Engineer: A glutamate at the very end of the target chain lies in the site this antibody Fv faces. The target is a DUF7660 domain-containing protein from Bacteroidota.

Target: MVNQLYELKVTDRMSFIKFLDLLHQDLLEQPETWENKTLSDFLEALAAYTKDIQGYYDNTDANVDAEKAAWSTFADIFKGAKIYE

Starting design: VH: QVQLVESGGGVVRPGRSLRLSCAASGFNFGLRWMNWVRQAPGKGLEWVAYIGPLSTIIYYRDSVKGRFTISRDDSKNTLYLQMNSLRTEDTAVYYCARRISKNDDPSVQGGGLDVWGLGTTVTVSS VL: DIVMTQSPLSLSVTPGEPASISCRSSQSADESSRRNGVDWYLQKPGHSPQLLIYLDSNRASGVPDRFSGSGSGTEYTLKISRVEAEDVGVYYCMQKLGFQRTFGQGTKLEIK

Structure prediction before any mutation:
Amino acid sequence: MVNQLYELKVTDRMSFIKFLDLLHQDLLEQPETWENKTLSDFLEALAAYTKDIQGYYDNTDANVDAEKAAWSTFADIFKGAKIYE
Amino acid sequence: QVQLVESGGGVVRPGRSLRLSCAASGFNFGLRWMNWVRQAPGKGLEWVAYIGPLSTIIYYRDSVKGRFTISRDDSKNTLYLQMNSLRTEDTAVYYCARRISKNDDPSVQGGGLDVWGLGTTVTVSS
Amino acid sequence: DIVMTQSPLSLSVTPGEPASISCRSSQSADESSRRNGVDWYLQKPGHSPQLLIYLDSNRASGVPDRFSGSGSGTEYTLKISRVEAEDVGVYYCMQKLGFQRTFGQGTKLEIK
């Protein structure tokens, strides 16, 4: 089955709530896919990837300005923090 | 047996394209960060790009950004490097390399490149 | 790009004697980040690189304890307490101080 976590378009508060539920379920059901399983590791990864995410958007020509707050950017940061070191 | 095998190198003229492949075996490829690192003849190592699990995060060295595309097909356990607009300074042996995972060693923080292939040679010349 | 400057570029060592290789980065590590640091690799003649040390001081699996790493900020050091014939090759540091990676120029180690 296709993973809804990676297919969900996050554009508003309601879709962000659904995204967080899916992210939590992903940790519980597929912990082996996570590099950052503890709260401490995840928070460190959130800070690190938030610092670096503009580079990712630039490298993939996404035309996203990380300085502009957006639900989709926050979802991208959380999703990346799963595996970012 | 953990193994990475690169292929697709060759001799091409400037401005042309090549696609490198790296076949992985002996580990869960889809869960690992993968890298391309190159080495020009008689020179040192140079990082090219890396890609995260499920292609979620991608970074390039500045000199290849816009010309090279790193990608992966997890169903085939294969890493790719599409190299367009090749220049003579892209001449090198290209290595595929795997990063250590906390799933192998939970004490790991910011792991290094623990498995390397033998490399494939790209020569760009007139 | 962050530039990593290795010193010395070449080293000739009597077997059994210690060796020390340094790398200096053009930018300092973010001291609040526990993910940033330097890796060390050895490339033996005719072989692919192999990991020795990751994130400053952690020995990779199978690496003898005569290899040790240290450093912070802009200065990083690899030490070999007693050089053996099998240690011949080129040593590279690689910075992980941001999202990009850069290697030092390499240090060639030979037996005297």

Analyst: All structures and binding outcomes here are computed, not measured. Binder residues carry HC or LC, for heavy or light chain, and the rest are the target's. Numbering runs sequentially along each chain.

Engineer: The first step is HC I57F/I58N with LC G98Y. HC Ile57 rests against Tyr49, Tyr56, Ile83 and Tyr84, while the other two only graze the target. Is this favourable for binding?

Analyst: Unfavourable, by prediction, so the start remains our template, the best design so far. HC Phe57 trades Tyr84 for Gly80, HC Asn58 stays peripheral, and LC Tyr98 meets Asp52. The phenyl ring may fit that hydrophobic patch less well, but the three effects can't be separated.

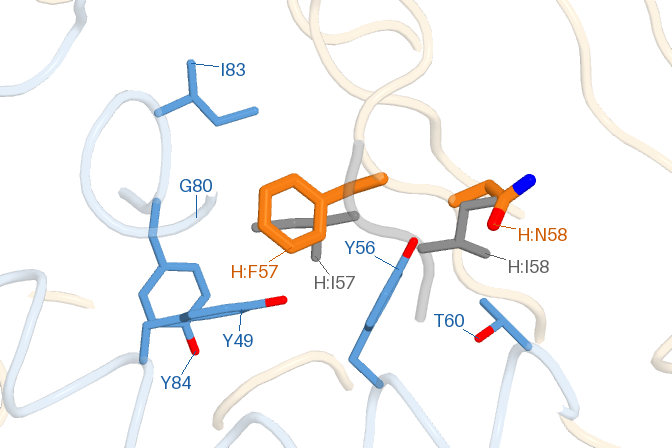
HC I57F/I58N near target Tyr49, Tyr56, Ile83 and Tyr84, with old side chains gray, new ones orange and target residues blue. Each close-up shows one of several predicted models, with close polar atoms joined by dashes; some don't hold up in repeat predictions, and the text doesn't count them.

Engineer: HC Thr56 touches Tyr6. Is HC T56I predicted to bind more strongly?

Analyst: Yes, it appears to, and it becomes the template. Isoleucine keeps Tyr6 and also reaches Lys79 and Ile83. A larger, wholly nonpolar side chain probably suits these neighbours, including the lysine's hydrocarbon stem.

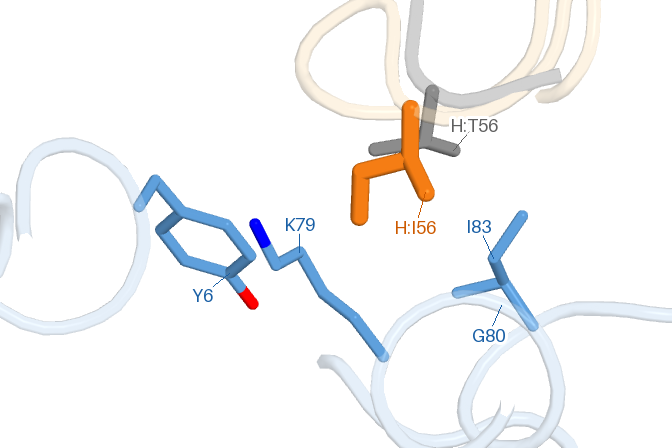
HC T56I beside target Tyr6, Lys79 and Ile83.

Engineer: HC Tyr59 lies against Tyr56 and Asn59. Is binding gained or reduced with HC Y59Q?

Analyst: Sharply reduced in the model, so tyrosine stays. Glutamine hydrogen-bonds to Asn59 but leaves Tyr56, and framework residues HC Tyr60 and HC Lys65 lose hydrogen bonds to the target. The ring probably seats this whole edge of the interface.

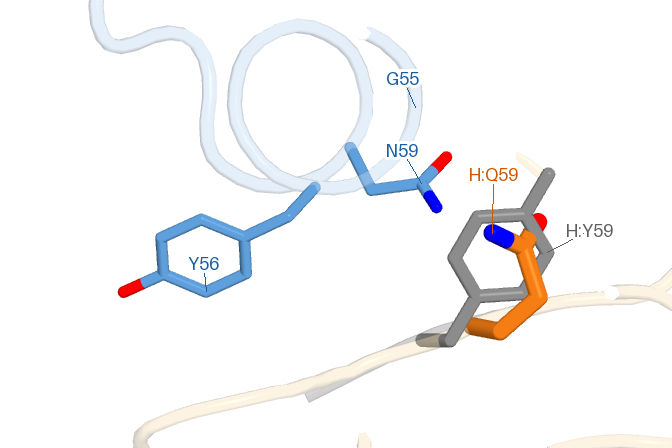
HC Y59Q with target Gly55, Tyr56 and Asn59.

Engineer: LC Ser33 just brushes Glu44 and Ala48. Suppose LC S33R were introduced. What would happen to binding?

Analyst: Little change is expected, and the template stands. Arginine contacts Ala48 and forms a salt bridge with Asp52, but HC Arg99 and HC Lys102 lose contacts with the terminal Glu85. The gains and losses may cancel.

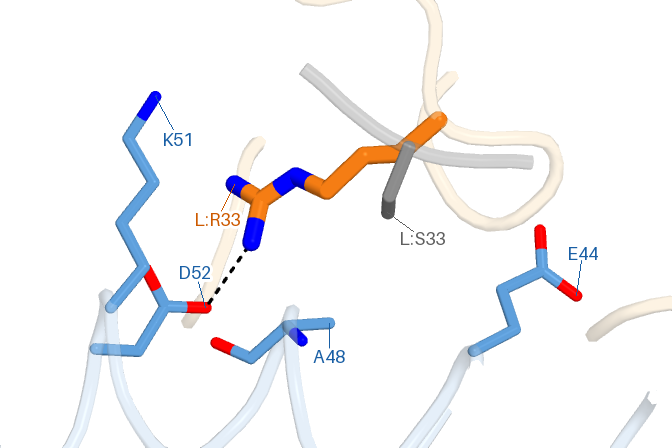
LC S33R near target Glu44, Ala48 and Asp52.

Engineer: HC Leu31 touches Glu32 and Thr33, HC Lys102 bonds with Glu35, Asn36 and Asp41, and LC Phe99 meets Tyr49, Asp52, Tyr56 and Tyr84. What's the outcome of HC L31Y/K102R with LC F99L?

Analyst: A predicted improvement, and all three enter the template. HC Tyr31 adds a hydrogen bond to Glu32, and HC Arg102 adds one to the Glu35 backbone. LC Leu99 exchanges Tyr49 for Gly55, perhaps fitting the helix more closely. This step can't assign the credit.

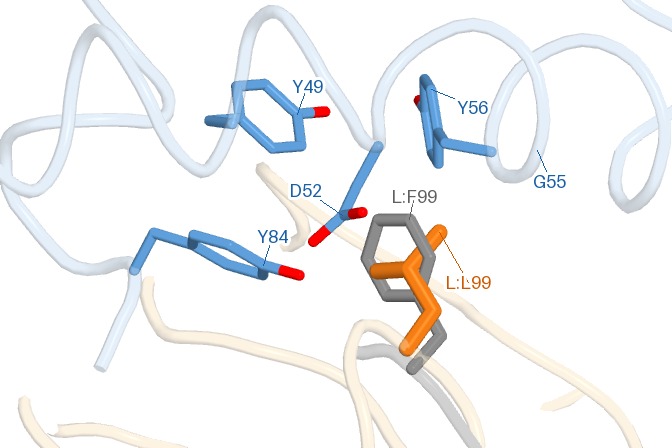
LC F99L among target Tyr49, Asp52, Gly55, Tyr56 and Tyr84.

Engineer: HC Ser101 hydrogen-bonds to Glu35, and LC Leu99 now covers Asp52, Gly55, Tyr56 and Tyr84. Is HC S101K with LC L99Y favourable or unfavourable?

Analyst: Strongly unfavourable, as modelled, so neither is kept. HC Lys101 bonds to the Glu32 backbone instead of Glu35, and LC Tyr99 loses both target tyrosines. Either larger side chain may be too bulky for its place.

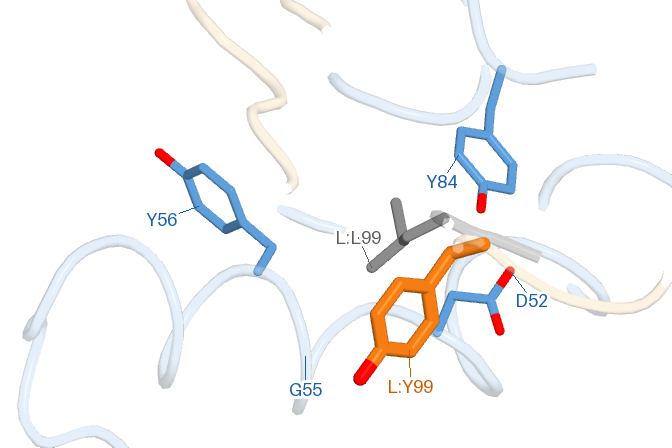
LC L99Y with target Asp52, Gly55, Tyr56 and Tyr84.

Engineer: HC Trp33 leans on Ile83 and Tyr84 and hydrogen-bonds to the Ile83 backbone. Is HC W33K predicted to bind more strongly?

Analyst: No, it appears weaker, and tryptophan stays. Lysine keeps the Ile83 contacts and pairs with Glu85, but loses Tyr84, as does LC Arg35. A salt bridge apparently can't replace the broad indole surface.

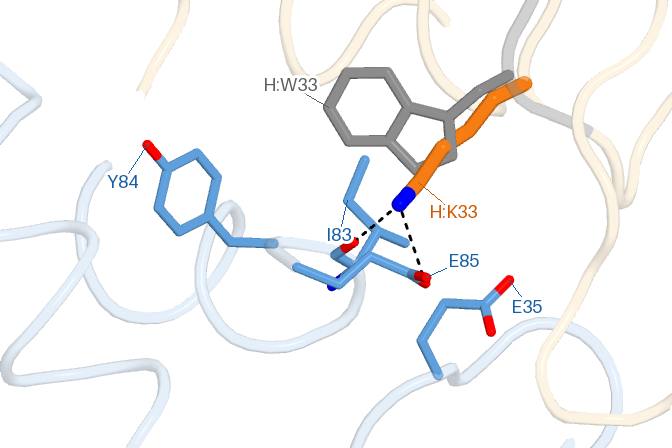
HC W33K beside target Ile83, Tyr84 and Glu85.

Engineer: HC Leu54 touches Tyr6, HC Arg102 holds Glu35, Asn36 and Asp41, and HC Asn103 hydrogen-bonds to Glu32, Trp34 and Lys37. Is binding gained or reduced with HC L54Y/R102K/N103L?

Analyst: Neither; predicted binding is about the same, so the template holds. HC Tyr54 still meets Tyr6, HC Lys102 turns to Glu85, and HC Leu103 has no stable partner. New bonds to Glu85 may compensate, but the contacts don't fully explain such tolerance.

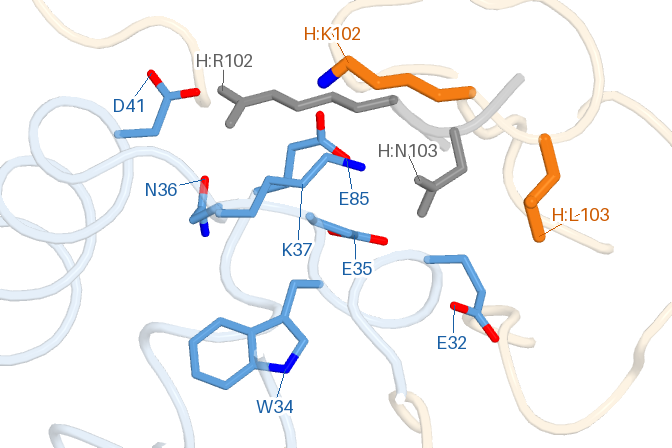
HC R102K/N103L near target Glu32, Glu35, Lys37, Asp41 and Glu85.

Engineer: Suppose HC R102K came alone, replacing that same arginine at Glu35, Asn36 and Asp41. What then?

Analyst: Probably little change in computed binding, and arginine stays. Lysine keeps all three partners, so either positive side chain seems to serve. That suggests the earlier joint gain owes more to HC L31Y, LC F99L or both.

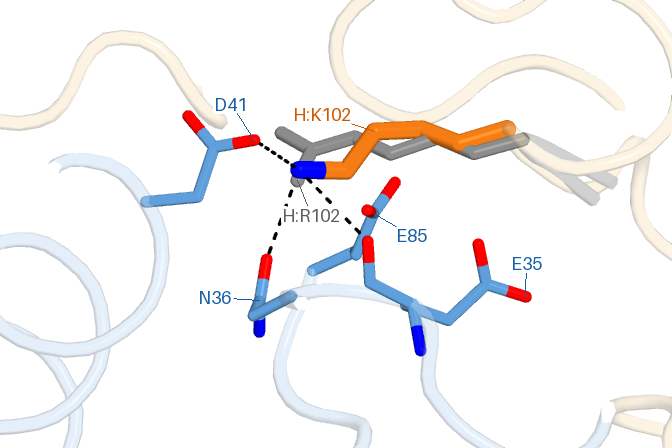
HC R102K with target Glu35, Asn36 and Asp41.

Engineer: HC Gly52 has no lasting contact, and HC Leu54 sits against Tyr6. What's the binding outcome of HC G52S/L54E?

Analyst: An improvement in the model, making this the template. HC Ser52 reaches Ile83, HC Glu54 keeps Tyr6, and HC Arg99 and HC Gly110 regain hydrogen bonds to Glu85. Serine may fill a small gap, though either change could be responsible.

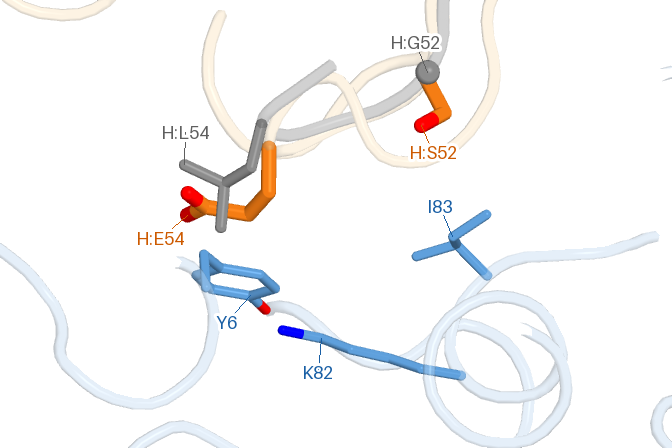
HC G52S/L54E near target Tyr6, Lys82 and Ile83.

Engineer: LC Leu99 still spans Asp52, Gly55, Tyr56 and Tyr84. Is LC L99T favourable for binding?

Analyst: It's predicted to be unfavourable, so leucine remains. Threonine retains only Asp52, and is probably too short to reach the aromatic rings.

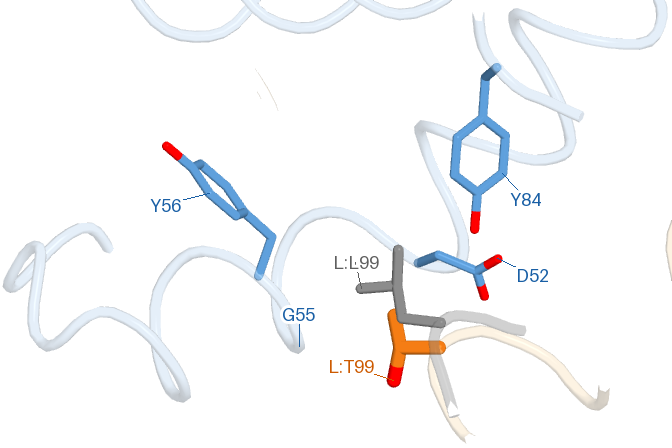
LC L99T beside target Asp52, Gly55, Tyr56 and Tyr84.

Engineer: With the same leucine contacts at stake, is LC L99D predicted to bind more strongly than the template?

Analyst: No, it appears weaker and is dropped. Aspartate touches only Tyr56. It offers less nonpolar surface, and its charge is probably unwelcome near Asp52.

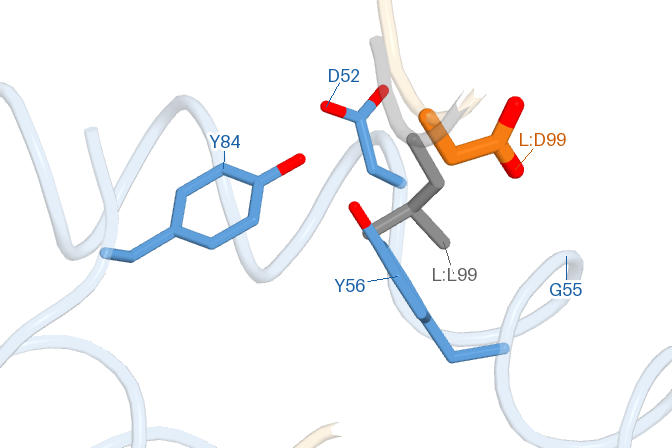
LC L99D among target Asp52, Gly55, Tyr56 and Tyr84.

Engineer: LC Asp30 forms a salt bridge with Lys51. Is binding gained or reduced with LC D30Q?

Analyst: Neither, in the prediction, and the template is unchanged. Glutamine makes no consistent contact, but neighbouring LC Glu31 takes over the bridge, which likely covers the loss.

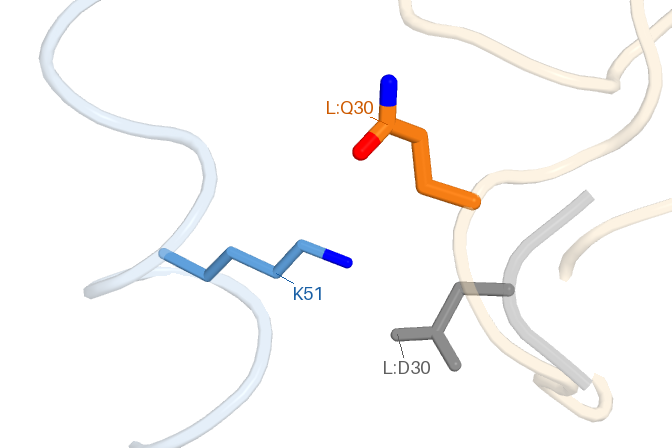
LC D30Q with target Lys51.

Engineer: HC Glu54 touches Tyr6, LC Gly98 skims Asp52 and Tyr84, and LC Leu99 occupies its patch by Tyr56 and Tyr84. What would HC E54R with LC G98V/L99R do?

Analyst: Binding is expected to weaken greatly, so none carries forward. HC Arg54 keeps Tyr6, LC Val98 finds no firm partner, and LC Arg99 pairs with Asp52 but leaves both tyrosines. That loss echoes the other replacements of this leucine, though the accompanying changes may contribute.

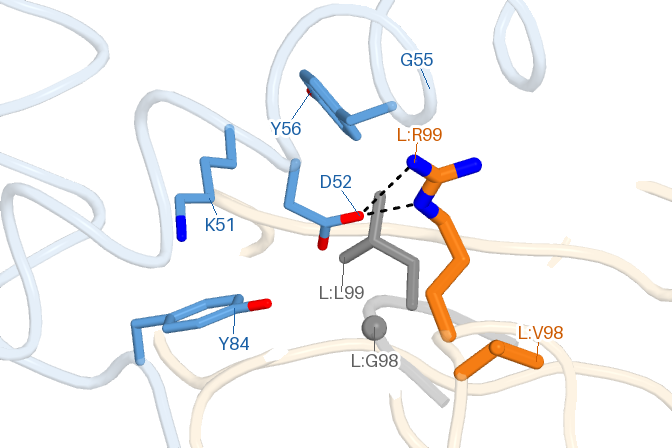
LC G98V/L99R near target Asp52, Gly55, Tyr56 and Tyr84.

Engineer: HC Tyr59 contacts Tyr56 and Asn59, and LC Asp30 pairs with Lys51. What's the outcome of HC Y59R with LC D30S?

Analyst: A large predicted reduction, so the template stands. HC Arg59 swings to Asp52, HC Tyr60 loses its bond to Asn59, and LC Ser30 lets go of Lys51. Since LC D30Q looks neutral and HC Y59Q very costly, the missing ring is the likelier cause.

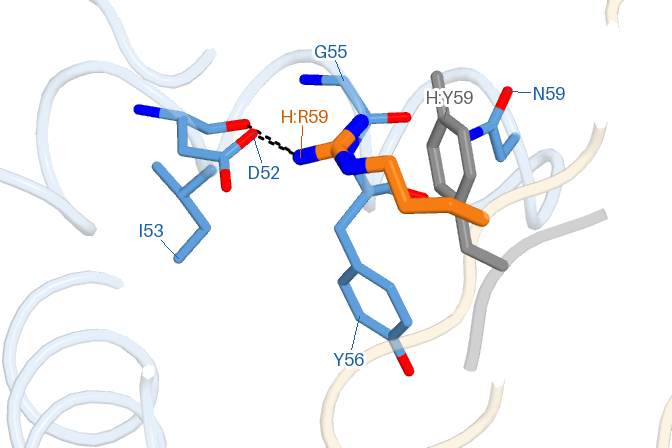
HC Y59R beside target Asp52, Tyr56 and Asn59.

Engineer: HC Tyr31 meets Glu32 and Thr33, HC Ile57 meets Tyr49, Ile83 and Tyr84, and HC Arg102 engages Glu35, Asp41 and Glu85. Is HC Y31R/I57M/R102Y favourable?

Analyst: Very unfavourable, as computed, and it isn't kept. HC Arg31 pairs with Glu32 but loses Thr33, while HC Met57 keeps the same neighbours. HC Tyr102 swaps the Asp41 salt bridge for a hydrogen bond and loses its backbone bond to Glu35. Removing positive charge beside these acids may hurt, but no change is isolated.

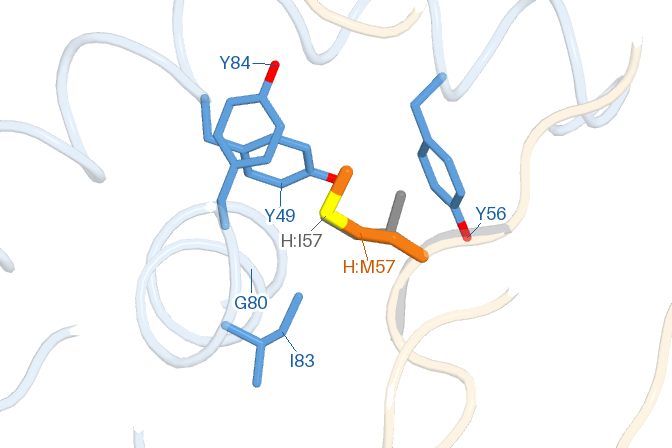
HC I57M among target Tyr49, Ile83 and Tyr84.

Engineer: HC Trp33 covers Ile83 and Tyr84, and HC Arg99 bonds to the Glu85 backbone. Is HC W33D/R99A predicted to bind more strongly?

Analyst: No, it appears far weaker and is set aside. Those contacts vanish, and HC Asp33 puts negative charge near Glu85. Lost packing and repulsion probably compound each other.

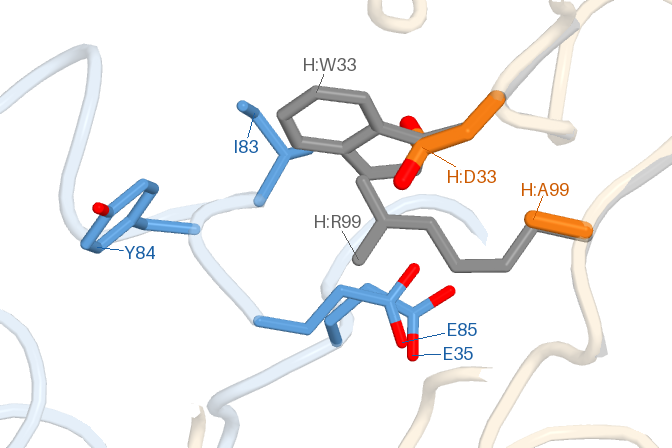
HC W33D/R99A near target Glu35, Ile83, Tyr84 and Glu85.

Engineer: Which design ranks best overall?

Analyst: The one carrying HC L31Y/G52S/L54E/T56I/K102R and LC F99L. Its predicted binding is far better than the start's, and its interface is modelled with confidence.

Final design: VH: QVQLVESGGGVVRPGRSLRLSCAASGFNFGYRWMNWVRQAPGKGLEWVAYISPESIIIYYRDSVKGRFTISRDDSKNTLYLQMNSLRTEDTAVYYCARRISRNDDPSVQGGGLDVWGLGTTVTVSS VL: DIVMTQSPLSLSVTPGEPASISCRSSQSADESSRRNGVDWYLQKPGHSPQLLIYLDSNRASGVPDRFSGSGSGTEYTLKISRVEAEDVGVYYCMQKLGLQRTFGQGTKLEIK

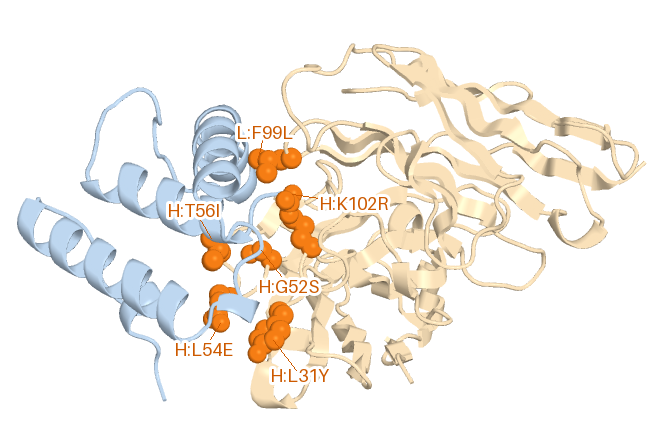
The final complex, with the target pale blue, the binder pale orange and side chains that differ from the start as orange spheres.

Engineer: So what does this target want from a binder?

Analyst: The predictions favour close nonpolar contact around Tyr56, Ile83 and Tyr84. Single changes support aromatic rings at HC Trp33 and HC Tyr59, and aliphatic side chains at HC Ile56 and LC Leu99. HC Ile57, HC Tyr31, HC Glu54 and the small HC Ser52 have support only from combined steps. Near Glu35 and Asp41, the preferred designs keep a small hydrogen-bonding residue, HC Ser101, and arginine or lysine at HC position 102. LC Asp30 and LC Ser33 look more tolerant.

The models argue against short polar or charged replacements for LC Leu99, and against trading the central rings for polar contacts, even when a new salt bridge forms.